Side-chain recognition between a nanobody and a multiubiquitin domain

The nanobody covered a helical face of a multiubiquitin domain-containing protein from Actinomycetota, together with a neighbouring strand and the loops around them. This surface mixed aliphatic side chains with acidic ones, and a histidine stood among them. All structures and effects on binding described here were computed, and none was measured.

Target sequence: MENEKPGKGNDKPGSPGGGNGPKPVTIFVNTIAHQVAKDDISYEDVVHLAYPEGHGGQNPGYTVLYERANGNKAGSLGPGQSVKAKDGMIFDVTPTNLS

Starting nanobody sequence: QVQLVESGGGLVQAGGSLRLSCAVSGRTSSITAVGWFRQAPGKEREFVATILVKLRITLYADSVKGRFTISRDTAKNMVFLQMNSLKIEDTALYYCAVFAFEKNFPRDEGVGYNYWGQGTQVTVSS

Co-folded model of the target and the binder:
Amino acid sequence: MENEKPGKGNDKPGSPGGGNGPKPVTIFVNTIAHQVAKDDISYEDVVHLAYPEGHGGQNPGYTVLYERANGNKAGSLGPGQSVKAKDGMIFDVTPTNLS
Amino acid sequence: QVQLVESGGGLVQAGGSLRLSCAVSGRTSSITAVGWFRQAPGKEREFVATILVKLRITLYADSVKGRFTISRDTAKNMVFLQMNSLKIEDTALYYCAVFAFEKNFPRDEGVGYNYWGQGTQVTVSS
Repeated sequence: MENEKPGKGNDKPGSPGGGNGPKPVTIFVNTIAHQVAKDDISYEDVVHLAYPEGHGGQNPGYTVLYERANGNKAGSLGPGQSVKAKDGMIFDVTPTNLS
Repeated sequence: QVQLVESGGGLVQAGGSLRLSCAVSGRTSSITAVGWFRQAPGKEREFVATILVKLRITLYADSVKGRFTISRDTAKNMVFLQMNSLKIEDTALYYCAVFAFEKNFPRDEGVGYNYWGQGTQVTVSS
């Protein structure tokens, strides 16, 4: 039964089957989507995604909060910590010493 | 400790291309981010491009997206910035920078780029 939205999806060639290579996942950092390799994502990685300029020479700490796409798991990252990147994860990154 | 030496700067006409190189030496195994920044006289240092090594994602400033490409040769410990369709406003001192994680960092706050080169000048003429 085709119960999906009929949308304007066009015909596609057969689906790519069975690859074992790492597949990208979509994560959201401060509402911005990123396609990243399915690997561990560190506090430092998420901060660089959120603030690529790194606040110049000012080097604040950051509060990094995350949740899974289904909302059932939430947590935080501190320096040197990592979490496995999963599709639909949402990260909120805020400089700690900026009110 | 990580050391960075940029090269490849010079004078180029608007619309031209230039490739910057950054030789990275020292303790390179802890590098997690590699980037290029630039600073024009009298202006704040500006983000240009970065690679997040583990996640294999690149980020670009809007002003250079589509014209500049950052890349890395890990076997040679080199970072590159290919600059195409150069504009007069691209004139700046270009810096290579990396973030290398250090667990015994004397200050454990803040994430940015903790090692910087001395810069290579790029001048775009009309």

Residues were numbered sequentially along each chain, not by an antibody convention. In the starting model, the nanobody's CDR2 loop lay across the target's strand at His34 and Val36 and reached the helix at Asp45, His48 and Leu49. CDR3 met the helix between Tyr43 and His48, while framework phenylalanines rested on the target's Pro52 and Glu53. Each design made one replacement in the parent sequence, the best nanobody found up to that point, and was compared with it.

The L55D replacement in CDR2 gave a much lower predicted affinity. Leu55 had nestled against the target's Val36, Ile41 and Asp45, and its backbone was hydrogen-bonded to that of Ala37. With aspartate, no reliable binding orientation emerged. A carboxylate was probably ill suited to a site lined by hydrocarbon and already holding an acid.

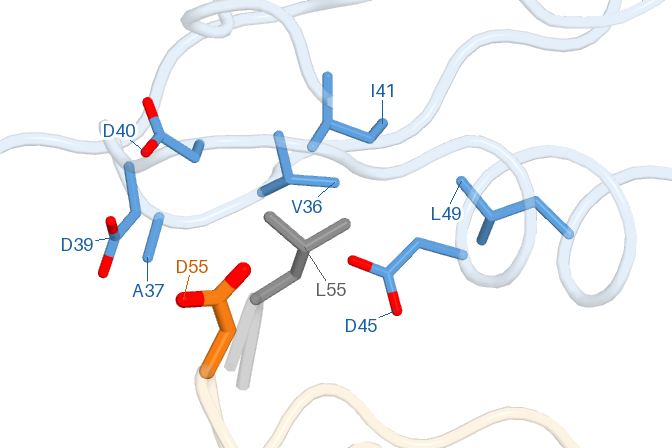
L55D is laid onto the earlier pose near target Val36, Ala37, Ile41 and Asp45, with the old side chain gray, the new one orange and target residues blue. These views use one predicted model apiece and draw its polar contacts as dashes; only those that persist from model to model count as bonds in the text.

F99K, in CDR3, was predicted to diminish binding sharply. The phenylalanine had lain against Glu44 and His48 of the target helix, and the lysine design could not be placed with confidence. Although Glu44 offered an opposite charge, a long cationic side chain may have been a poor neighbour for the histidine.

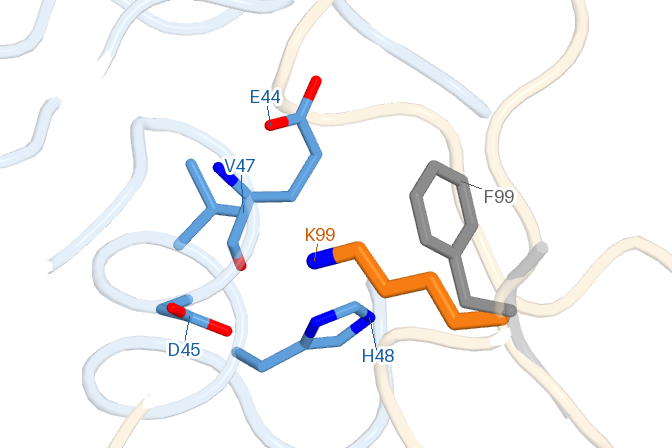
F99K is overlaid on the earlier pose beside target Glu44 and His48.

Predicted affinity was higher with I57T in CDR2. Isoleucine had made nonpolar contacts with the target's His34, Val36 and Leu49. Threonine kept the contact with Val36 and formed a hydrogen bond to the backbone of Gln35, while framework Phe37 lost touch with target Glu53. A short, branched side chain bearing a hydroxyl seemed well matched to the exposed backbone of the strand. I57T entered the parent sequence.

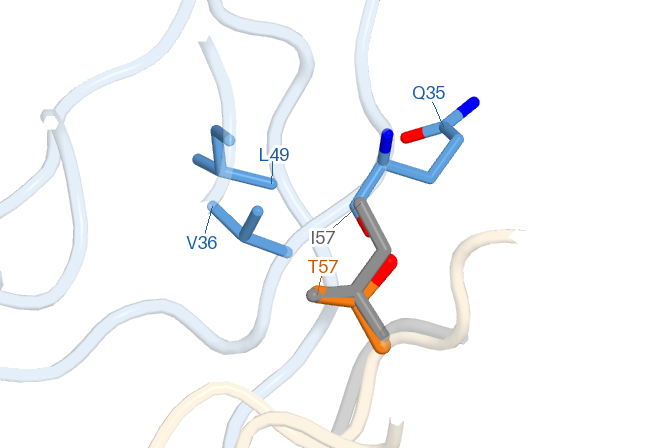
I57T appears near target Gln35, Val36 and Leu49, with the old binder laid onto the new pose.

The F99D replacement was predicted to boost binding and was also retained. Aspartate gave up the phenylalanine's contact with target Glu44, but stayed against His48 and hydrogen-bonded to it. The nanobody shifted, and the backbone of its Gly112 ceased to bond to that histidine. An imidazole can donate a hydrogen bond to a carboxylate but not to a lysine ammonium group, which could explain the opposite results of the two charged replacements.

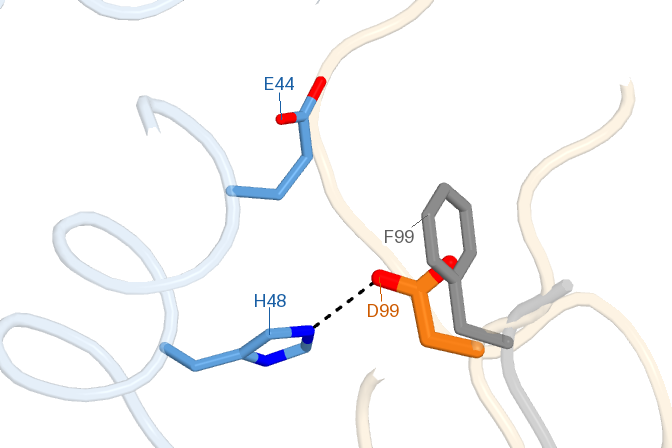
F99D is shown with target Glu44 and His48.

With L59D in CDR2, predicted affinity fell. Leu59 had rested on the target's Leu49, whereas aspartate lay against Pro52 in a shifted complex. Nanobody Thr50 also reached Pro52, and Leu55 and Thr57 moved onto Leu49. However, Lys54 left target Asp39, and the hydrogen bonds from Leu55 to Ala37 and from Thr57 to Gln35 disappeared. Removing the leucine pairing apparently unseated the rest of the loop.

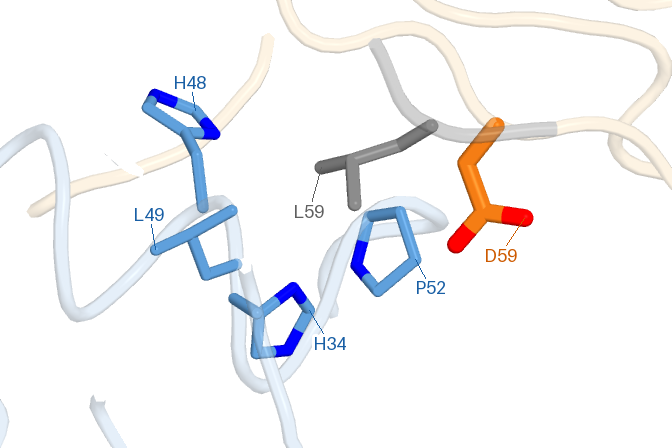
L59D is drawn among target His34, His48, Leu49 and Pro52.

L59P likewise was predicted to diminish binding. Proline also exchanged target Leu49 for Pro52, and the nanobody again moved, losing the contact of Lys54 with Asp39 and the backbone bond of Leu55 with Ala37. It gained hydrogen bonds from Val111 and Tyr113 to the target backbone at Pro60 and Pro52, respectively, and Phe37 returned to Glu53, but these did not compensate. Since proline is uncharged, the shared shortcoming at position 59 was probably the loss of leucine's nonpolar reach.

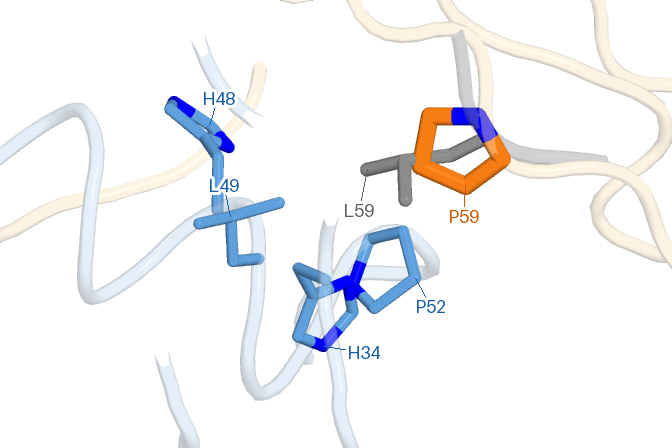
L59P is displayed with target His48, Leu49 and Pro52.

For T57F, predicted affinity was far lower. Threonine's hydrogen bond to the target's Gln35 backbone had no possible counterpart in a phenyl ring, and the modelled complex had no dependable arrangement. The bulk of the ring may also have crowded the strand.

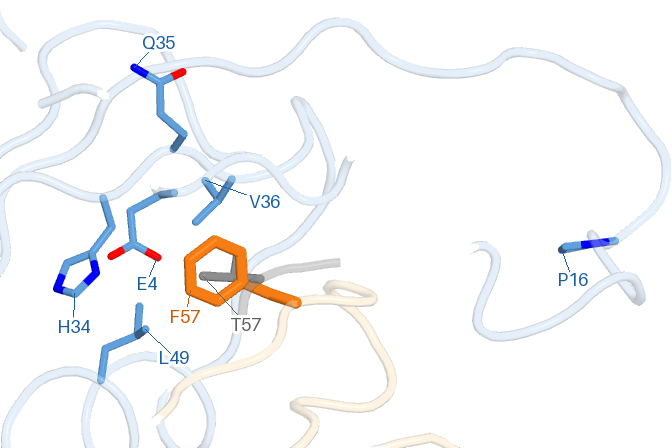
T57F is shown near target His34, Gln35, Val36 and Leu49.

T57E lowered predicted affinity as well. Glutamate lay against target Leu49 instead of bonding to Gln35. As the nanobody shifted, Leu59 gained a contact with Pro52, but Lys54 parted from Asp39 and Leu55 lost its backbone bond to Ala37. Polarity alone was evidently insufficient here, perhaps because glutamate is longer than threonine and lacks its hydrogen-bond donor.

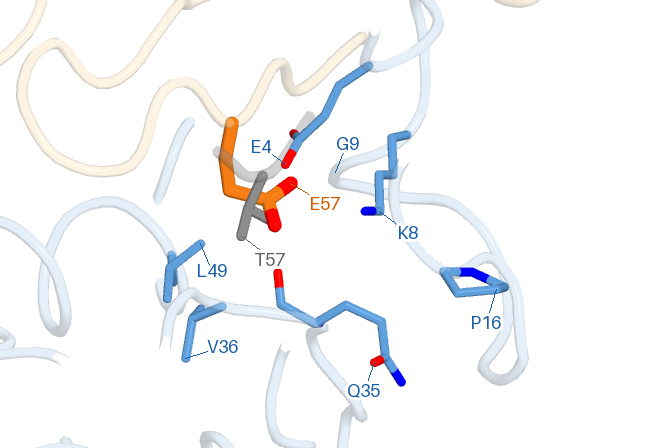
T57E is pictured with target Gln35, Val36 and Leu49.

The R107D replacement in CDR3 was predicted to diminish binding. Arginine had only grazed target Glu44, and aspartate found no lasting partner. In the altered pose, nanobody Glu109 touched Pro79, while Gly110 lost a backbone hydrogen bond to the target's Asn59. Reversing the charge near an acidic surface may have disturbed the loop, although the direct contact was too faint to establish the cause.

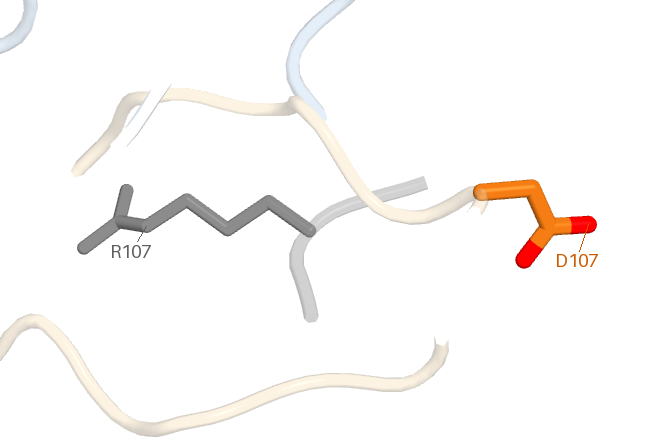
R107D is shown with the old binder laid onto the new pose and no target residue near enough to draw.

A large drop in predicted affinity followed Y113V in CDR3. The tyrosine had leaned on target His48, whereas valine made no persistent contact. The nanobody moved so that Phe37 and Asp99 met the target's His55, Val111 came away from Tyr43 and Glu44, and Gly110 lost its bond to Asn59. The large ring appeared to help hold CDR3 in place on the helix.

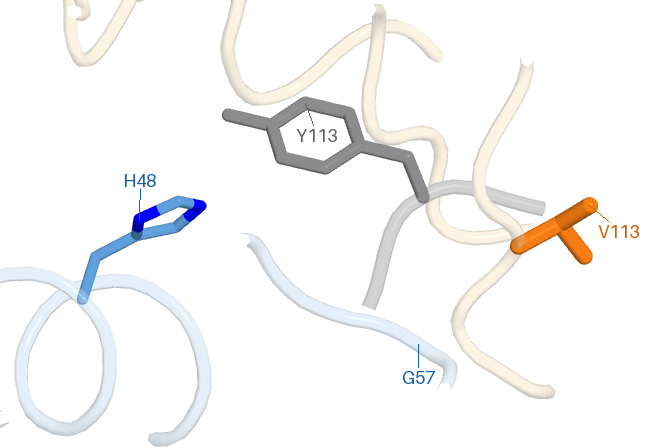
Y113V is drawn with target His48 and Gly57.

E109G, also in CDR3, was predicted to boost binding. Glutamate had rested against target Asn59, whereas glycine used its backbone to form a hydrogen bond with Tyr43. The bond to Asn59 passed from the backbone of nanobody Gly110 to that of Val111, and Thr57 regained contact with target Val36. Glycine's flexibility probably let the main chain approach more closely, and removing a negative charge near an acidic helix may have helped. E109G was carried forward.

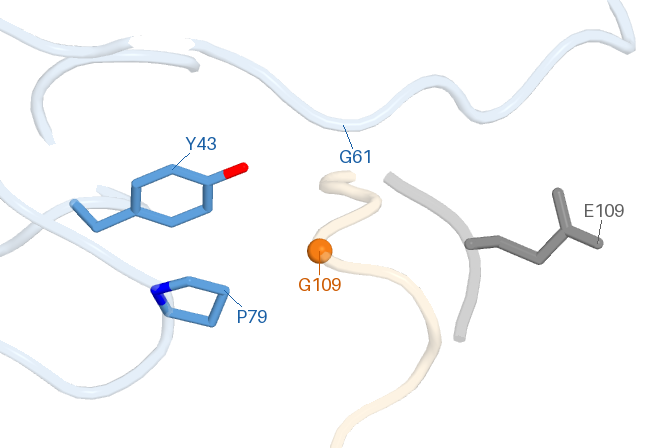
E109G appears near target Tyr43, Gly61 and Pro79, with the old binder laid onto the new pose.

Predicted affinity was lower for R56F in CDR2. Arginine had lain against target Ala37, which phenylalanine only brushed, and neighbouring Thr57 lost its contact with Val36. The rigid ring may have followed this edge of the target less well than the flexible arginine did.

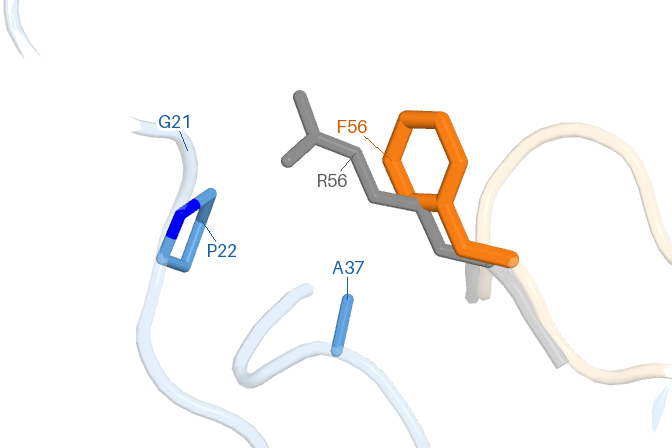
R56F is shown beside target Gly21, Pro22 and Ala37.

The T50L replacement in CDR2 raised predicted affinity and joined the parent sequence. Threonine had had no consistent partner, but leucine reached both His48 and Pro52 of the target. Nanobody Leu55 also gained a contact with Asp39, and Leu59 with Pro52. The larger nonpolar side chain seemed to fill unused space between the helix and the loop that follows it.

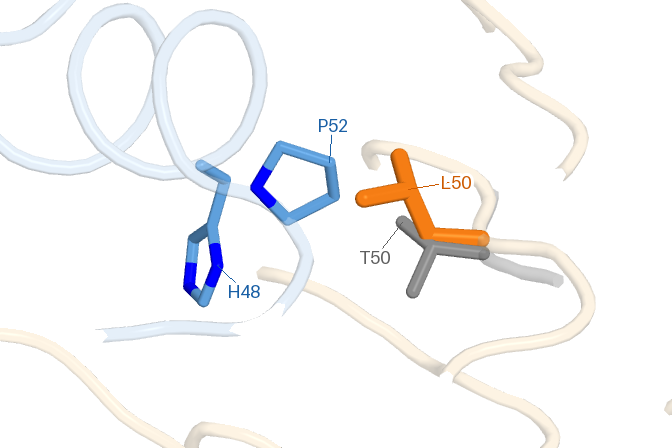
T50L is drawn with target His48 and Pro52.

T57I, which restored the original residue, was predicted to diminish binding greatly. Isoleucine touched target Leu49 in place of threonine's hydrogen bond to Gln35 and contact with Val36. In addition, Leu50 came off His48 and Leu55 off Asp39. Because both residues are β-branched, the comparison pointed to threonine's hydroxyl and smaller size as its useful features.

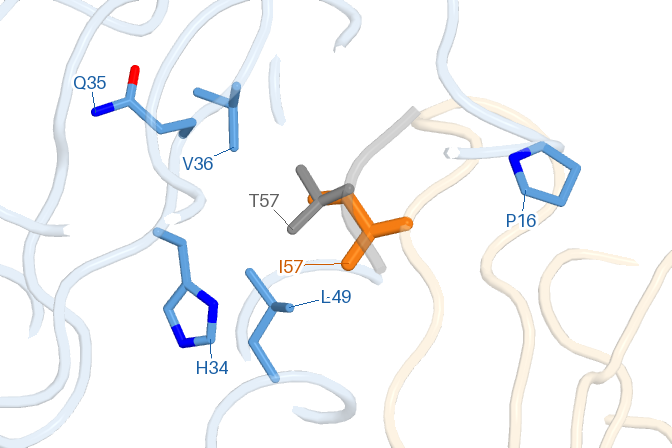
T57I is displayed among target His34, Gln35, Val36 and Leu49.

P106N in CDR3 left predicted affinity essentially unchanged. Proline had made no sustained contact, and asparagine merely skimmed target Pro79, as might be expected at the margin of the interface. The parent sequence kept its proline.

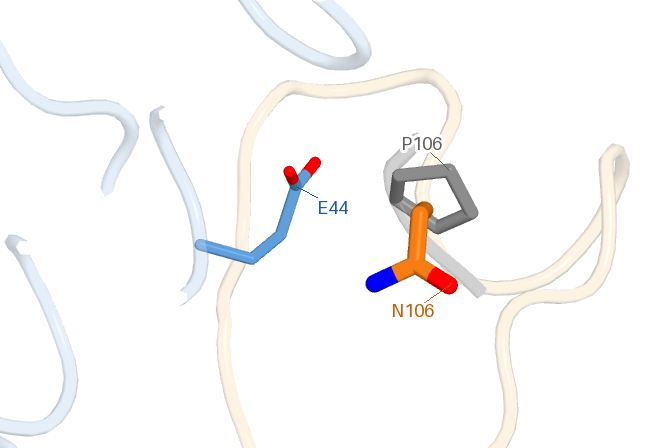
P106N is shown with target Glu44.

With Y113T, predicted affinity was much lower. Threonine failed to maintain the tyrosine's contact with target His48, and the nanobody shifted. Phe101 settled on the target's Glu44 and Gly80, but Asp99 no longer lay against His48, Leu55 left Asp39, and framework Phe47 lost a backbone hydrogen bond to Glu53. Both valine and threonine had thus fared badly here, suggesting that the size of the ring mattered and that a hydroxyl could not stand in for it.

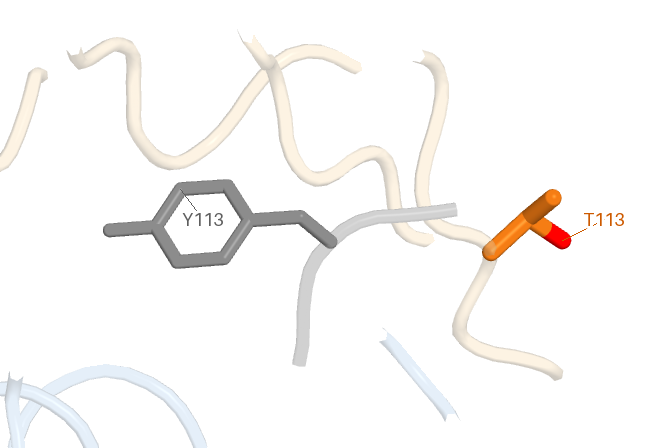
Y113T is shown with the old binder laid onto the new pose and no target residue within drawing range.

The best design overall combined T50L, I57T, F99D and E109G. Its predicted affinity was far higher than that of the starting nanobody, and its interface was modelled with confidence.

Final nanobody sequence: QVQLVESGGGLVQAGGSLRLSCAVSGRTSSITAVGWFRQAPGKEREFVALILVKLRTTLYADSVKGRFTISRDTAKNMVFLQMNSLKIEDTALYYCAVDAFEKNFPRDGGVGYNYWGQGTQVTVSS

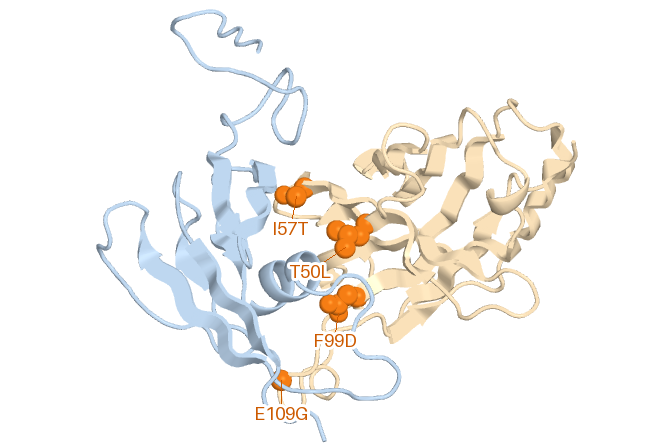
The whole final complex is shown with the target pale blue, the nanobody pale orange and the side chains that differ from the start as orange spheres.

The predictions favored a binder that surrounded the target's His48, with a hydrogen-bonding aspartate at nanobody position 99, a large ring at 113 and a leucine at 50 that also reached Pro52. In CDR2, they favored leucine at 55 against target Val36 and Ile41, leucine at 59 against Leu49, and a small hydroxyl-bearing residue at 57 for the Gln35 backbone. Glycine at 109 suited the approach to Tyr43, beside the contacts of nanobody Val111 with the helix. Arginine was preferred to the alternatives tried at 56 and 107, while 106 tolerated a change. The choices to avoid, by these predictions, were aspartate at 55 or 59, proline at 59, lysine at 99, larger residues at 57 and short side chains at 113.